Editing a nanobody against a DsrE family protein

The starting design was a nanobody (VHH) modelled against a DsrE family protein, with all three of its binding loops gathered around a target helix and the strands beside it. Structures and outcomes alike were computed, so each effect on binding is a plausible prediction and none was measured.

Target sequence: MDALLETNPPPHGVMFLIRNEREDALVELLPRARYYIERMQARLPGTHMAVISYGPELVALSHAKRADYPGLQDEAVALAQMDNVDLHLCGAFAADVNLDAGDFPPELDVVPSSTATYQDYEALGYETIVLQPAW

Starting design: QVQLQESGGGLVQAGGSLRLSCAASGSDSIVFDMGWYRQAPGKLRELVAAIDIFGDTKYADSVKGRFTISRDNAKNTVYLQMNSLKAEDTAVYYCNALGLLRFREYEYWGQGTQVTVSS

The two are predicted to dock like this:
């Protein structure tokens, strides 16, 4: 039995935070986040999972980068379409690099500010998991 | 906690082969990555090879074509097949795993196993 479930009351939700200087970081991090989410939801049915990408790594999900990162955009869309899962991209960061919501798949939620989105989840009592590339 | 137990190290002549094994046991951590690092005296610890739960691999440039990492998920065990060994491969090899426990990612490390390549 997963220790996350048996010794503590379940959280209202879980948010995964991603900000990385490497444009390719999501190649490693989206499969890892999805694996964690699937394992956690098996033990905590109905728990909301949020993934927030708010740094240079989010550029890899743009339409212009689809050929550079084969399958990555499809992985992000599939993750965002899981029950009780949302994937947010920071619109403020995207704007800083001359991208807007139209540059991303419509299934991905480009929020005006990742800070505000993070603060809303924090106020709701979400647990926070920071993801970093291991490689 | 996850405990990592390495085996398979030893003394081998240049051009020879060794196979390292590392078995993971213990807590209910969600283990994603397993792999190998190495450290020679006076040098920084460096990545050798890693493999995730799906079988995707990464290798240091210095070992590509000579070393092969593999994983048996049913046994929670990772292997490193080391062929065409060179003197510069001499180091302590550490098993490593990355996983989630509670709401935090942790890296887990084995105690290390010595590999010595003689000329």
């Amino acid at each position: 039995m997963d220790a996350l479930l048996e010794t503590n009351p379940p959280p209202h939700g879980v948010m995964f935070l991603i900000r990385n200087e490497r444009e390719d970081a999501l190649v490693e991090l989206l499969p890892r986040a999805r694996y964690y989410i699937e394992r956690m939801q098996a033990r905590l049915p109905g728990t909301h999972m949020a993934v927030i990408s708010y740094g240079p790594e989010l550029v890899a999900l743009s339409h212009a980068k689809r050929a550079d990162y084969p399958g990555l955009q499809d992985e992000a869309v599939a993750l965002a379409q899981m029950d009780n899962v949302d994937l947010h991209l920071c619109g403020a960061f995207a704007a800083d690099v001359n991208l807007d919501a139209g540059d991303f798949p419509p299934e991905l939620d480009v929020v005006p500010s990742s800070t505000a989105t993070y603060q809303d989840y924090e106020a709701l009592g979400y647990e926070t998991i920071v993801l970093q590339p291991a490689w | 906690q996850v405990q990592l137990q390495e085996s398979g190290g030893g003394l081998v002549q240049a051009g020879g082969s060794l196979r390292l094994s590392c078995a993971a046991s213990g807590s209910d951590s969600i283990v994603f990555d397993m792999g190998w690092y190495r450290q020679a005296p006076g040098k920084l610890r460096e990545l050798v090879a890693a493999i995730d739960i799906f079988g995707d691999t990464k290798y240091a440039d210095s070992v590509k074509g000579r070393f092969t990492i593999s994983r048996d998920n049913a046994k929670n065990t990772v292997y490193l097949q080391m062929n065409s060994l060179k003197a510069e491969d001499t180091a302590v090899y550490y098993c490593n795993a990355l996983g989630l426990l509670r709401f935090r990612e942790y890296e887990y490390w084995g105690q290390g196993t010595q590999v010595t390549v003689s000329s």

Residues are numbered sequentially along each chain, without an antibody numbering scheme. The binder's Ile30 and Phe32 in CDR1, and Ile53 and Phe54 in CDR2, covered a helical face formed by target Pro31, Arg32, Tyr35, Tyr36 and Arg39. From CDR3, Leu100 and Phe103 reached a nonpolar patch around target Met40 and Ile129. Binder Asp33 and Glu105 formed salt bridges with target Arg32, while the target's terminal Trp135 lay against binder Asp33, Ala50 and Lys58. Each step edited the best design so far, called the parent sequence, and was compared with it.

The first step, F32N in CDR1, made the modelled interaction much weaker. Phenylalanine had rested against target Pro31, Arg32, Tyr35 and Tyr36, whereas the asparagine variant could not be placed with confidence. In this sequence, a small polar amide apparently could not stand in for the ring, and the edit was dropped.

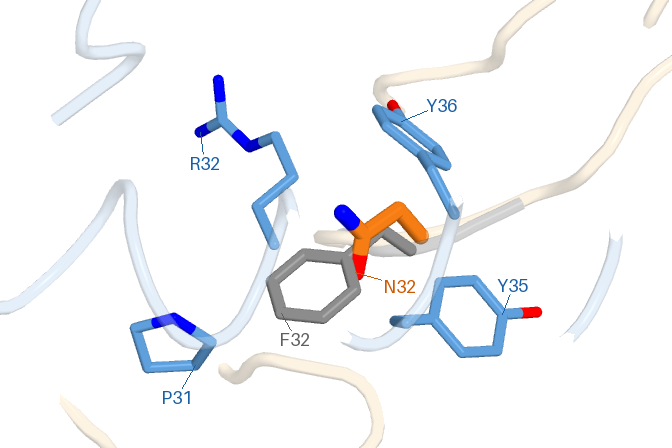
F32N is shown with the old side chain in gray, the new one in orange, and target Pro31, Arg32, Tyr35 and Tyr36 in blue. In every panel, a dashed line is a polar contact in that particular model; the text goes by what most predictions agree on, which may be fewer bonds.

With R102N in CDR3, the modelled interaction was essentially unchanged. Arginine had only grazed target Leu4, and asparagine found no consistent partner, which suggests that the position contributed little here. The starting design remained the parent sequence.

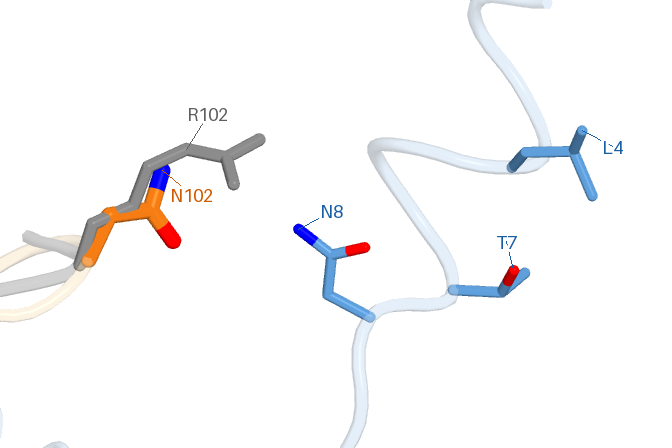
R102N is shown near target Leu4, Thr7 and Asn8.

I53P in CDR2 strengthened the modelled interaction. Proline lay against target Tyr35 just as isoleucine had, so the contacts alone did not explain the gain. Its ring restricts the backbone and can sit well on an aromatic face, and either property may have helped. The I53P variant became the parent sequence.

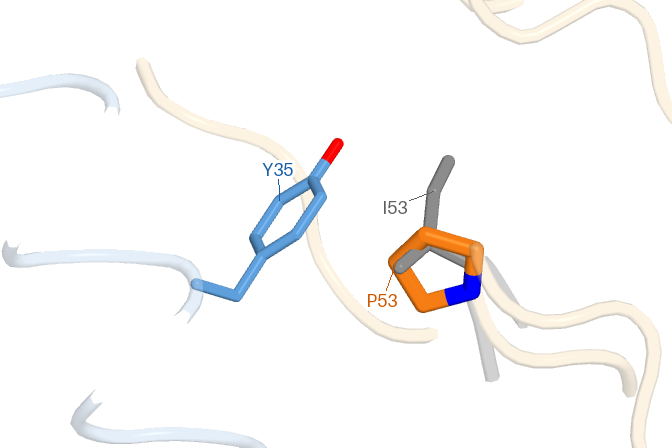
I53P is shown beside target Tyr35.

Back in CDR1, F32Q left the modelled interaction much weaker. Glutamine touched the same target residues as phenylalanine now did, Arg32, Tyr35 and Tyr36, and the backbone of binder Val31 gained a hydrogen bond to target Tyr35. These contacts gave no clear reason for the loss, though a flexible side chain may have been costly to hold in place. The edit was discarded.

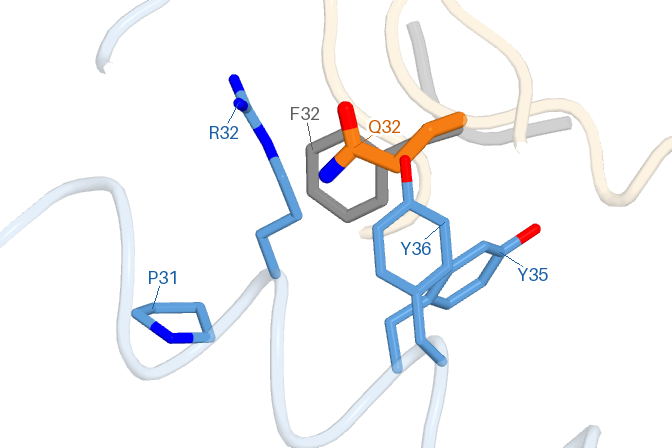
F32Q is shown with target Pro31, Arg32, Tyr35 and Tyr36.

The modelled interaction weakened sharply with P53K in CDR2. Lysine still reached target Tyr35, but a long, charged chain probably offered neither the compact surface nor the backbone restraint of proline. Proline stayed.

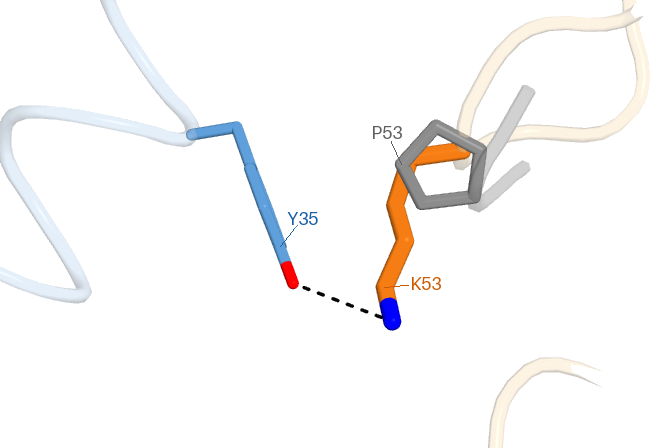
P53K is shown next to target Tyr35.

L98I in CDR3 gave a weaker modelled interaction and was set aside. Leucine had leaned on target Arg32, while isoleucine touched target Ala134 instead. The two are isomers, so moving the branch closer to the backbone may have been enough to take support away from the arginine.

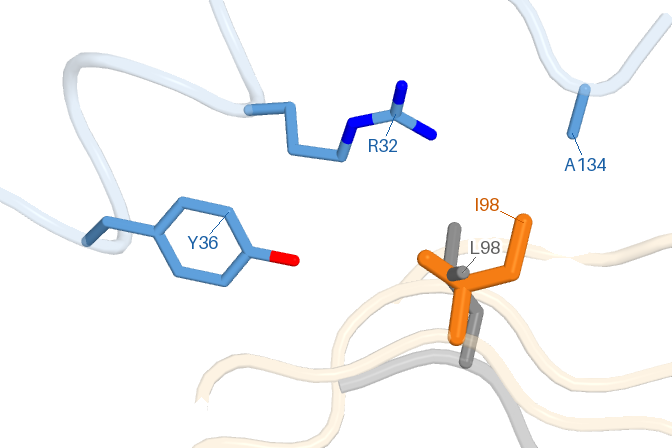
L98I is shown among target Arg32, Tyr36 and Ala134.

The next step, P53S in CDR2, greatly weakened the modelled interaction. Serine kept proline's contact with target Tyr35 and even added a hydrogen bond to it. Since isoleucine, lysine and serine all fell short of proline, the shape of the loop plausibly mattered more than an extra polar bond. The parent sequence was retained.

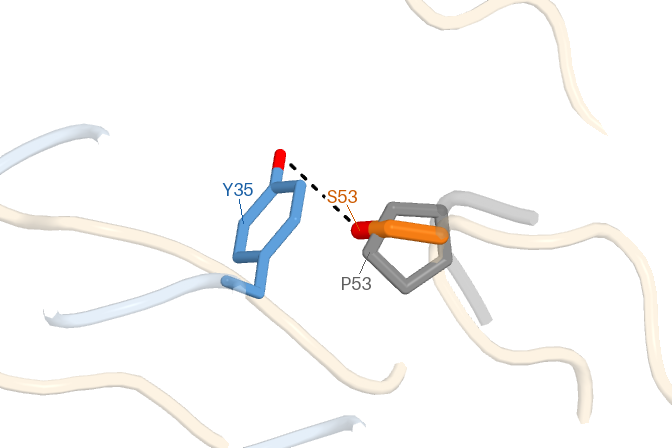
P53S is shown against target Tyr35.

After I30D in CDR1, the modelled interaction was weaker. Isoleucine had touched target Tyr35, Tyr36 and Arg39. Aspartate kept the latter two and formed salt bridges with target Arg39 and Arg43, but lost the side-chain contact with Tyr35, which gained a hydrogen bond from the backbone of binder Val31. Exposed salt bridges compete with water and may not have repaid the lost nonpolar contact, and the edit was not kept.

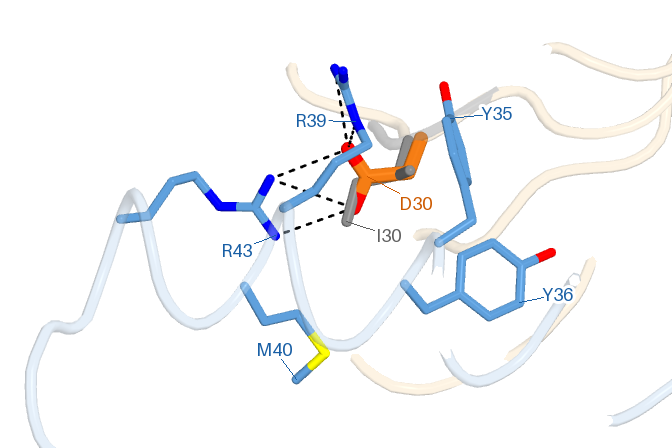
I30D is shown with target Tyr35, Tyr36, Arg39, Met40 and Arg43.

L100F in CDR3 made the modelled interaction far weaker. Leucine had nestled among target Tyr36, Met40 and Ile129, and with phenylalanine no reliable arrangement of the complex emerged. The space may have been too tight for a rigid aromatic ring. Leucine was retained.

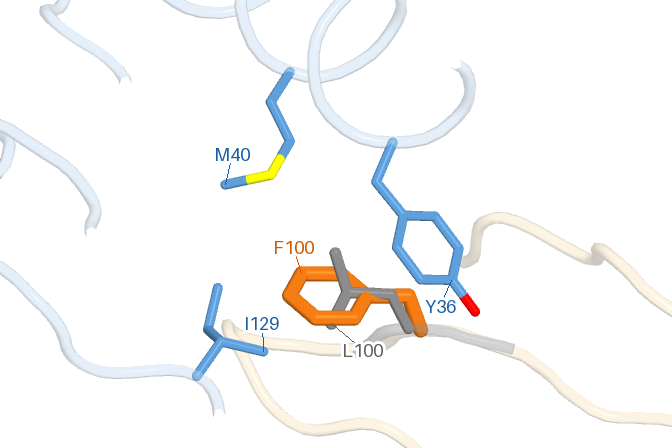
L100F is shown among target Tyr36, Met40 and Ile129.

I30F in CDR1 weakened the modelled interaction and was not carried forward. Phenylalanine kept target Tyr36 and Arg39 and reached further, to Leu4, Met40 and Arg43. As with aspartate, the side chain left target Tyr35, and the backbone of binder Val31 hydrogen bonded to that tyrosine. The shared pattern suggests that isoleucine's fit against Tyr35 was worth more than a wider reach.

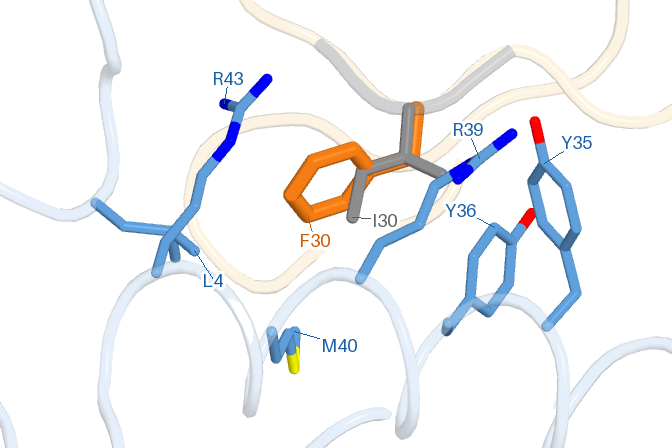
I30F is shown with target Leu4, Tyr35, Tyr36, Arg39, Met40 and Arg43.

F32N was then made in the parent sequence carrying Pro53, and the modelled interaction got stronger. Asparagine preserved the ring's contacts with target Arg32, Tyr35 and Tyr36 and added a hydrogen bond to the backbone of that arginine. Elsewhere, binder Asp33 settled against target Arg32, binder Phe54 reached target Arg34, and the binder's framework Tyr37 hydrogen bonded to the backbone of target Ala134, while binder Phe103 lost touch with target Met40.

The same edit had done great harm in the first step, and the only difference in background was I53P. Proline may have shaped CDR2 so that the neighboring loop could bring the short amide up to the helix. The parent sequence now carried F32N+I53P.

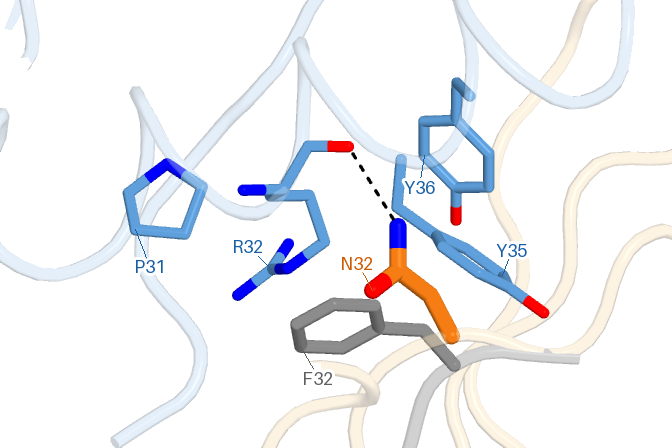
F32N is shown beside target Pro31, Arg32, Tyr35 and Tyr36.

Repeating L100F on this parent sequence again left the modelled interaction far weaker. Leucine's seat among target Tyr36, Met40 and Ile129 gave way to an uncertain placement of the binder. The change in CDR1 had apparently made no room for the ring, and the edit was dropped.

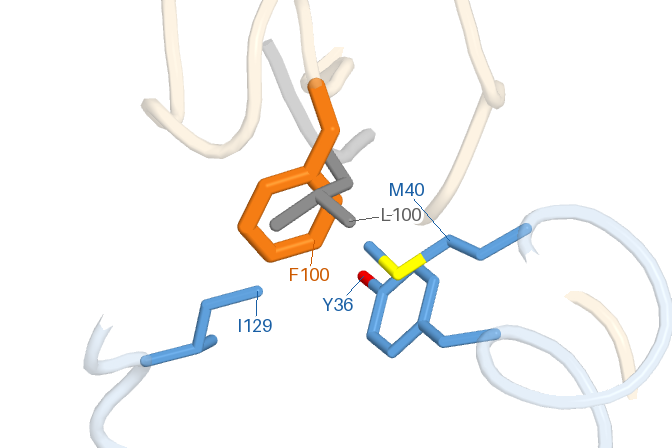
L100F is shown with target Tyr36, Met40 and Ile129.

With F103L in CDR3, the modelled interaction became weaker. Phenylalanine had spanned target Leu4, Pro11, Glu127 and Ile129, but leucine reached only the last two, and binder Asp33 lost its close packing against target Arg32. This broad patch seemed to suit the larger side chain, which stayed.

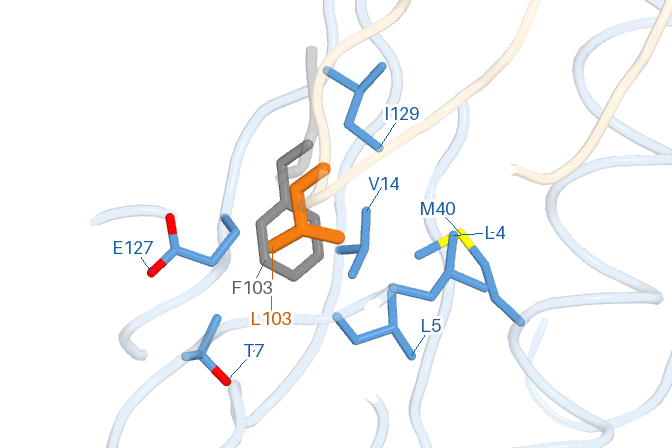
F103L is shown with nearby target residues including Leu4, Val14, Met40, Glu127 and Ile129.

N32M in CDR1 weakened the modelled interaction greatly. Methionine still touched target Arg32, Tyr35 and Tyr36, but the hydrogen bond to the target backbone vanished, along with the contacts that binder Asp33, Tyr37 and Phe54 had gained. Binder Phe103 returned to target Met40, and the backbone of binder Asp28 hydrogen bonded to target Arg43, without making up the difference. Asparagine, which was kept, appeared to influence how the whole binder sat.

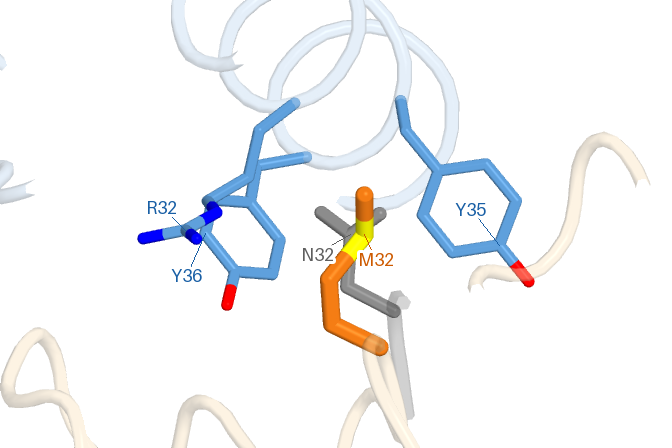
N32M is shown against target Arg32, Tyr35 and Tyr36.

At the same position, N32K produced a much weaker modelled interaction and was discarded. Where asparagine had bonded to the helix backbone, lysine yielded no dependable bound structure. Its length, and a positive charge close to target Arg32, were plausible causes.

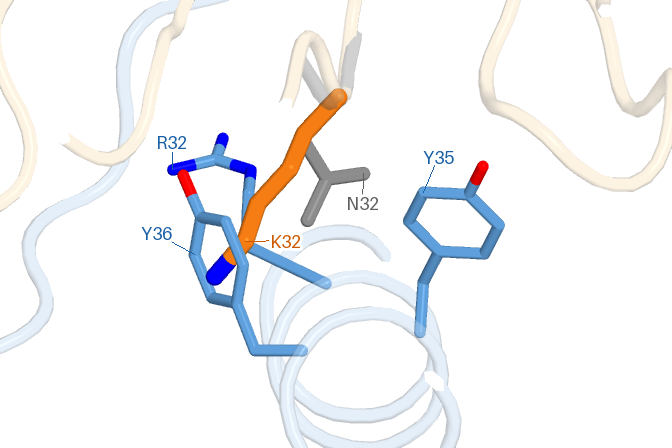
The N32K variant is laid onto the earlier design's pose, beside target Arg32, Tyr35 and Tyr36.

The modelled interaction was far weaker after L100Y in CDR3. Leucine had fitted against target Tyr36, Met40 and Ile129, whereas the tyrosine variant could not be positioned reliably. As with phenylalanine, aromatic bulk was the likely problem, and leucine stayed.

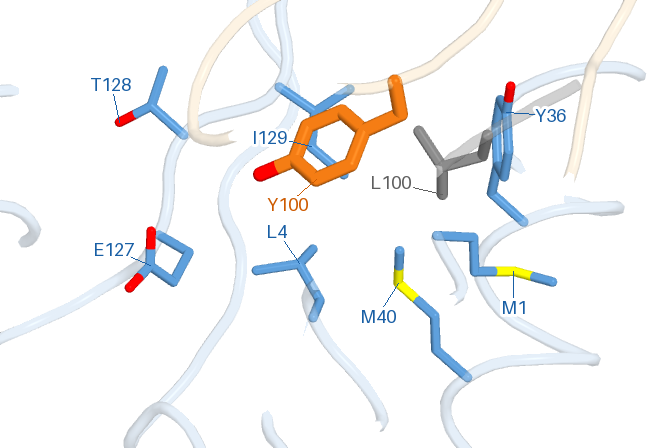
L100Y is shown with nearby target residues including Leu4, Tyr36, Met40, Glu127 and Ile129.

G99P in CDR3 made the modelled interaction much weaker and was not kept. Glycine had only brushed target Tyr36, yet with proline the binder's placement became uncertain. Glycine permits backbone angles that proline cannot adopt, so the edit may have distorted the loop between binder Leu98 and Leu100.

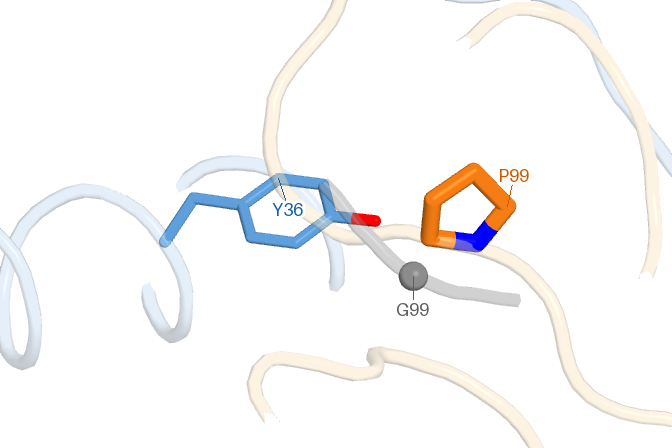
The G99P variant is laid onto the earlier design's pose, near target Tyr36.

The best design overall was F32N+I53P, with a confidently predicted interface and a much stronger modelled interaction than the starting design.

Final design: QVQLQESGGGLVQAGGSLRLSCAASGSDSIVNDMGWYRQAPGKLRELVAAIDPFGDTKYADSVKGRFTISRDNAKNTVYLQMNSLKAEDTAVYYCNALGLLRFREYEYWGQGTQVTVSS

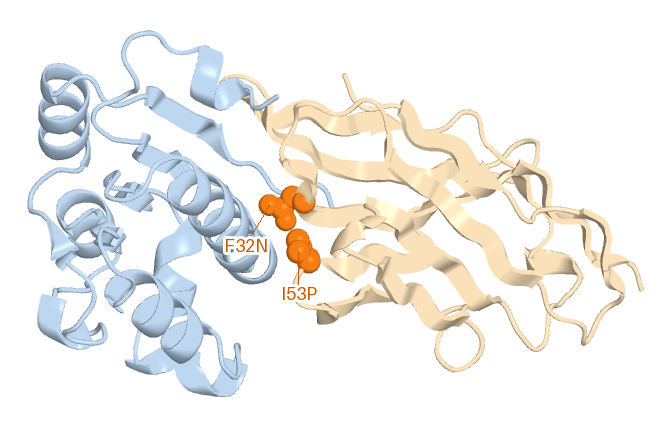
The whole final complex is shown with the target in pale blue, the binder in pale orange, and the side chains changed by F32N+I53P as orange spheres.

Against this target, the predictions favored a close fit to the helical face around its Arg32, Tyr35 and Tyr36. On the binder, that meant isoleucine at 30, proline at 53 and, once that proline was present, asparagine at 32 to hydrogen bond to the helix backbone. In CDR3 they favored leucine at 98 against target Arg32, glycine at 99, leucine at 100 among target Tyr36, Met40 and Ile129, and a broad aromatic ring at 103. The salt bridges from binder Asp33 and Glu105 to target Arg32, the contact of binder Phe54 with the helix, and the cradle around target Trp135 were present at both start and finish, though no edit tested them directly.

The predictions disfavored long, flexible side chains at binder position 32, replacing the proline at 53, aspartate or phenylalanine at 30, isoleucine at 98, proline at 99, aromatic rings at 100 and the smaller leucine at 103. They did not reliably reward an added salt bridge or hydrogen bond, and seemed to favor side chains whose size and shape suited both the target surface and the neighboring loops.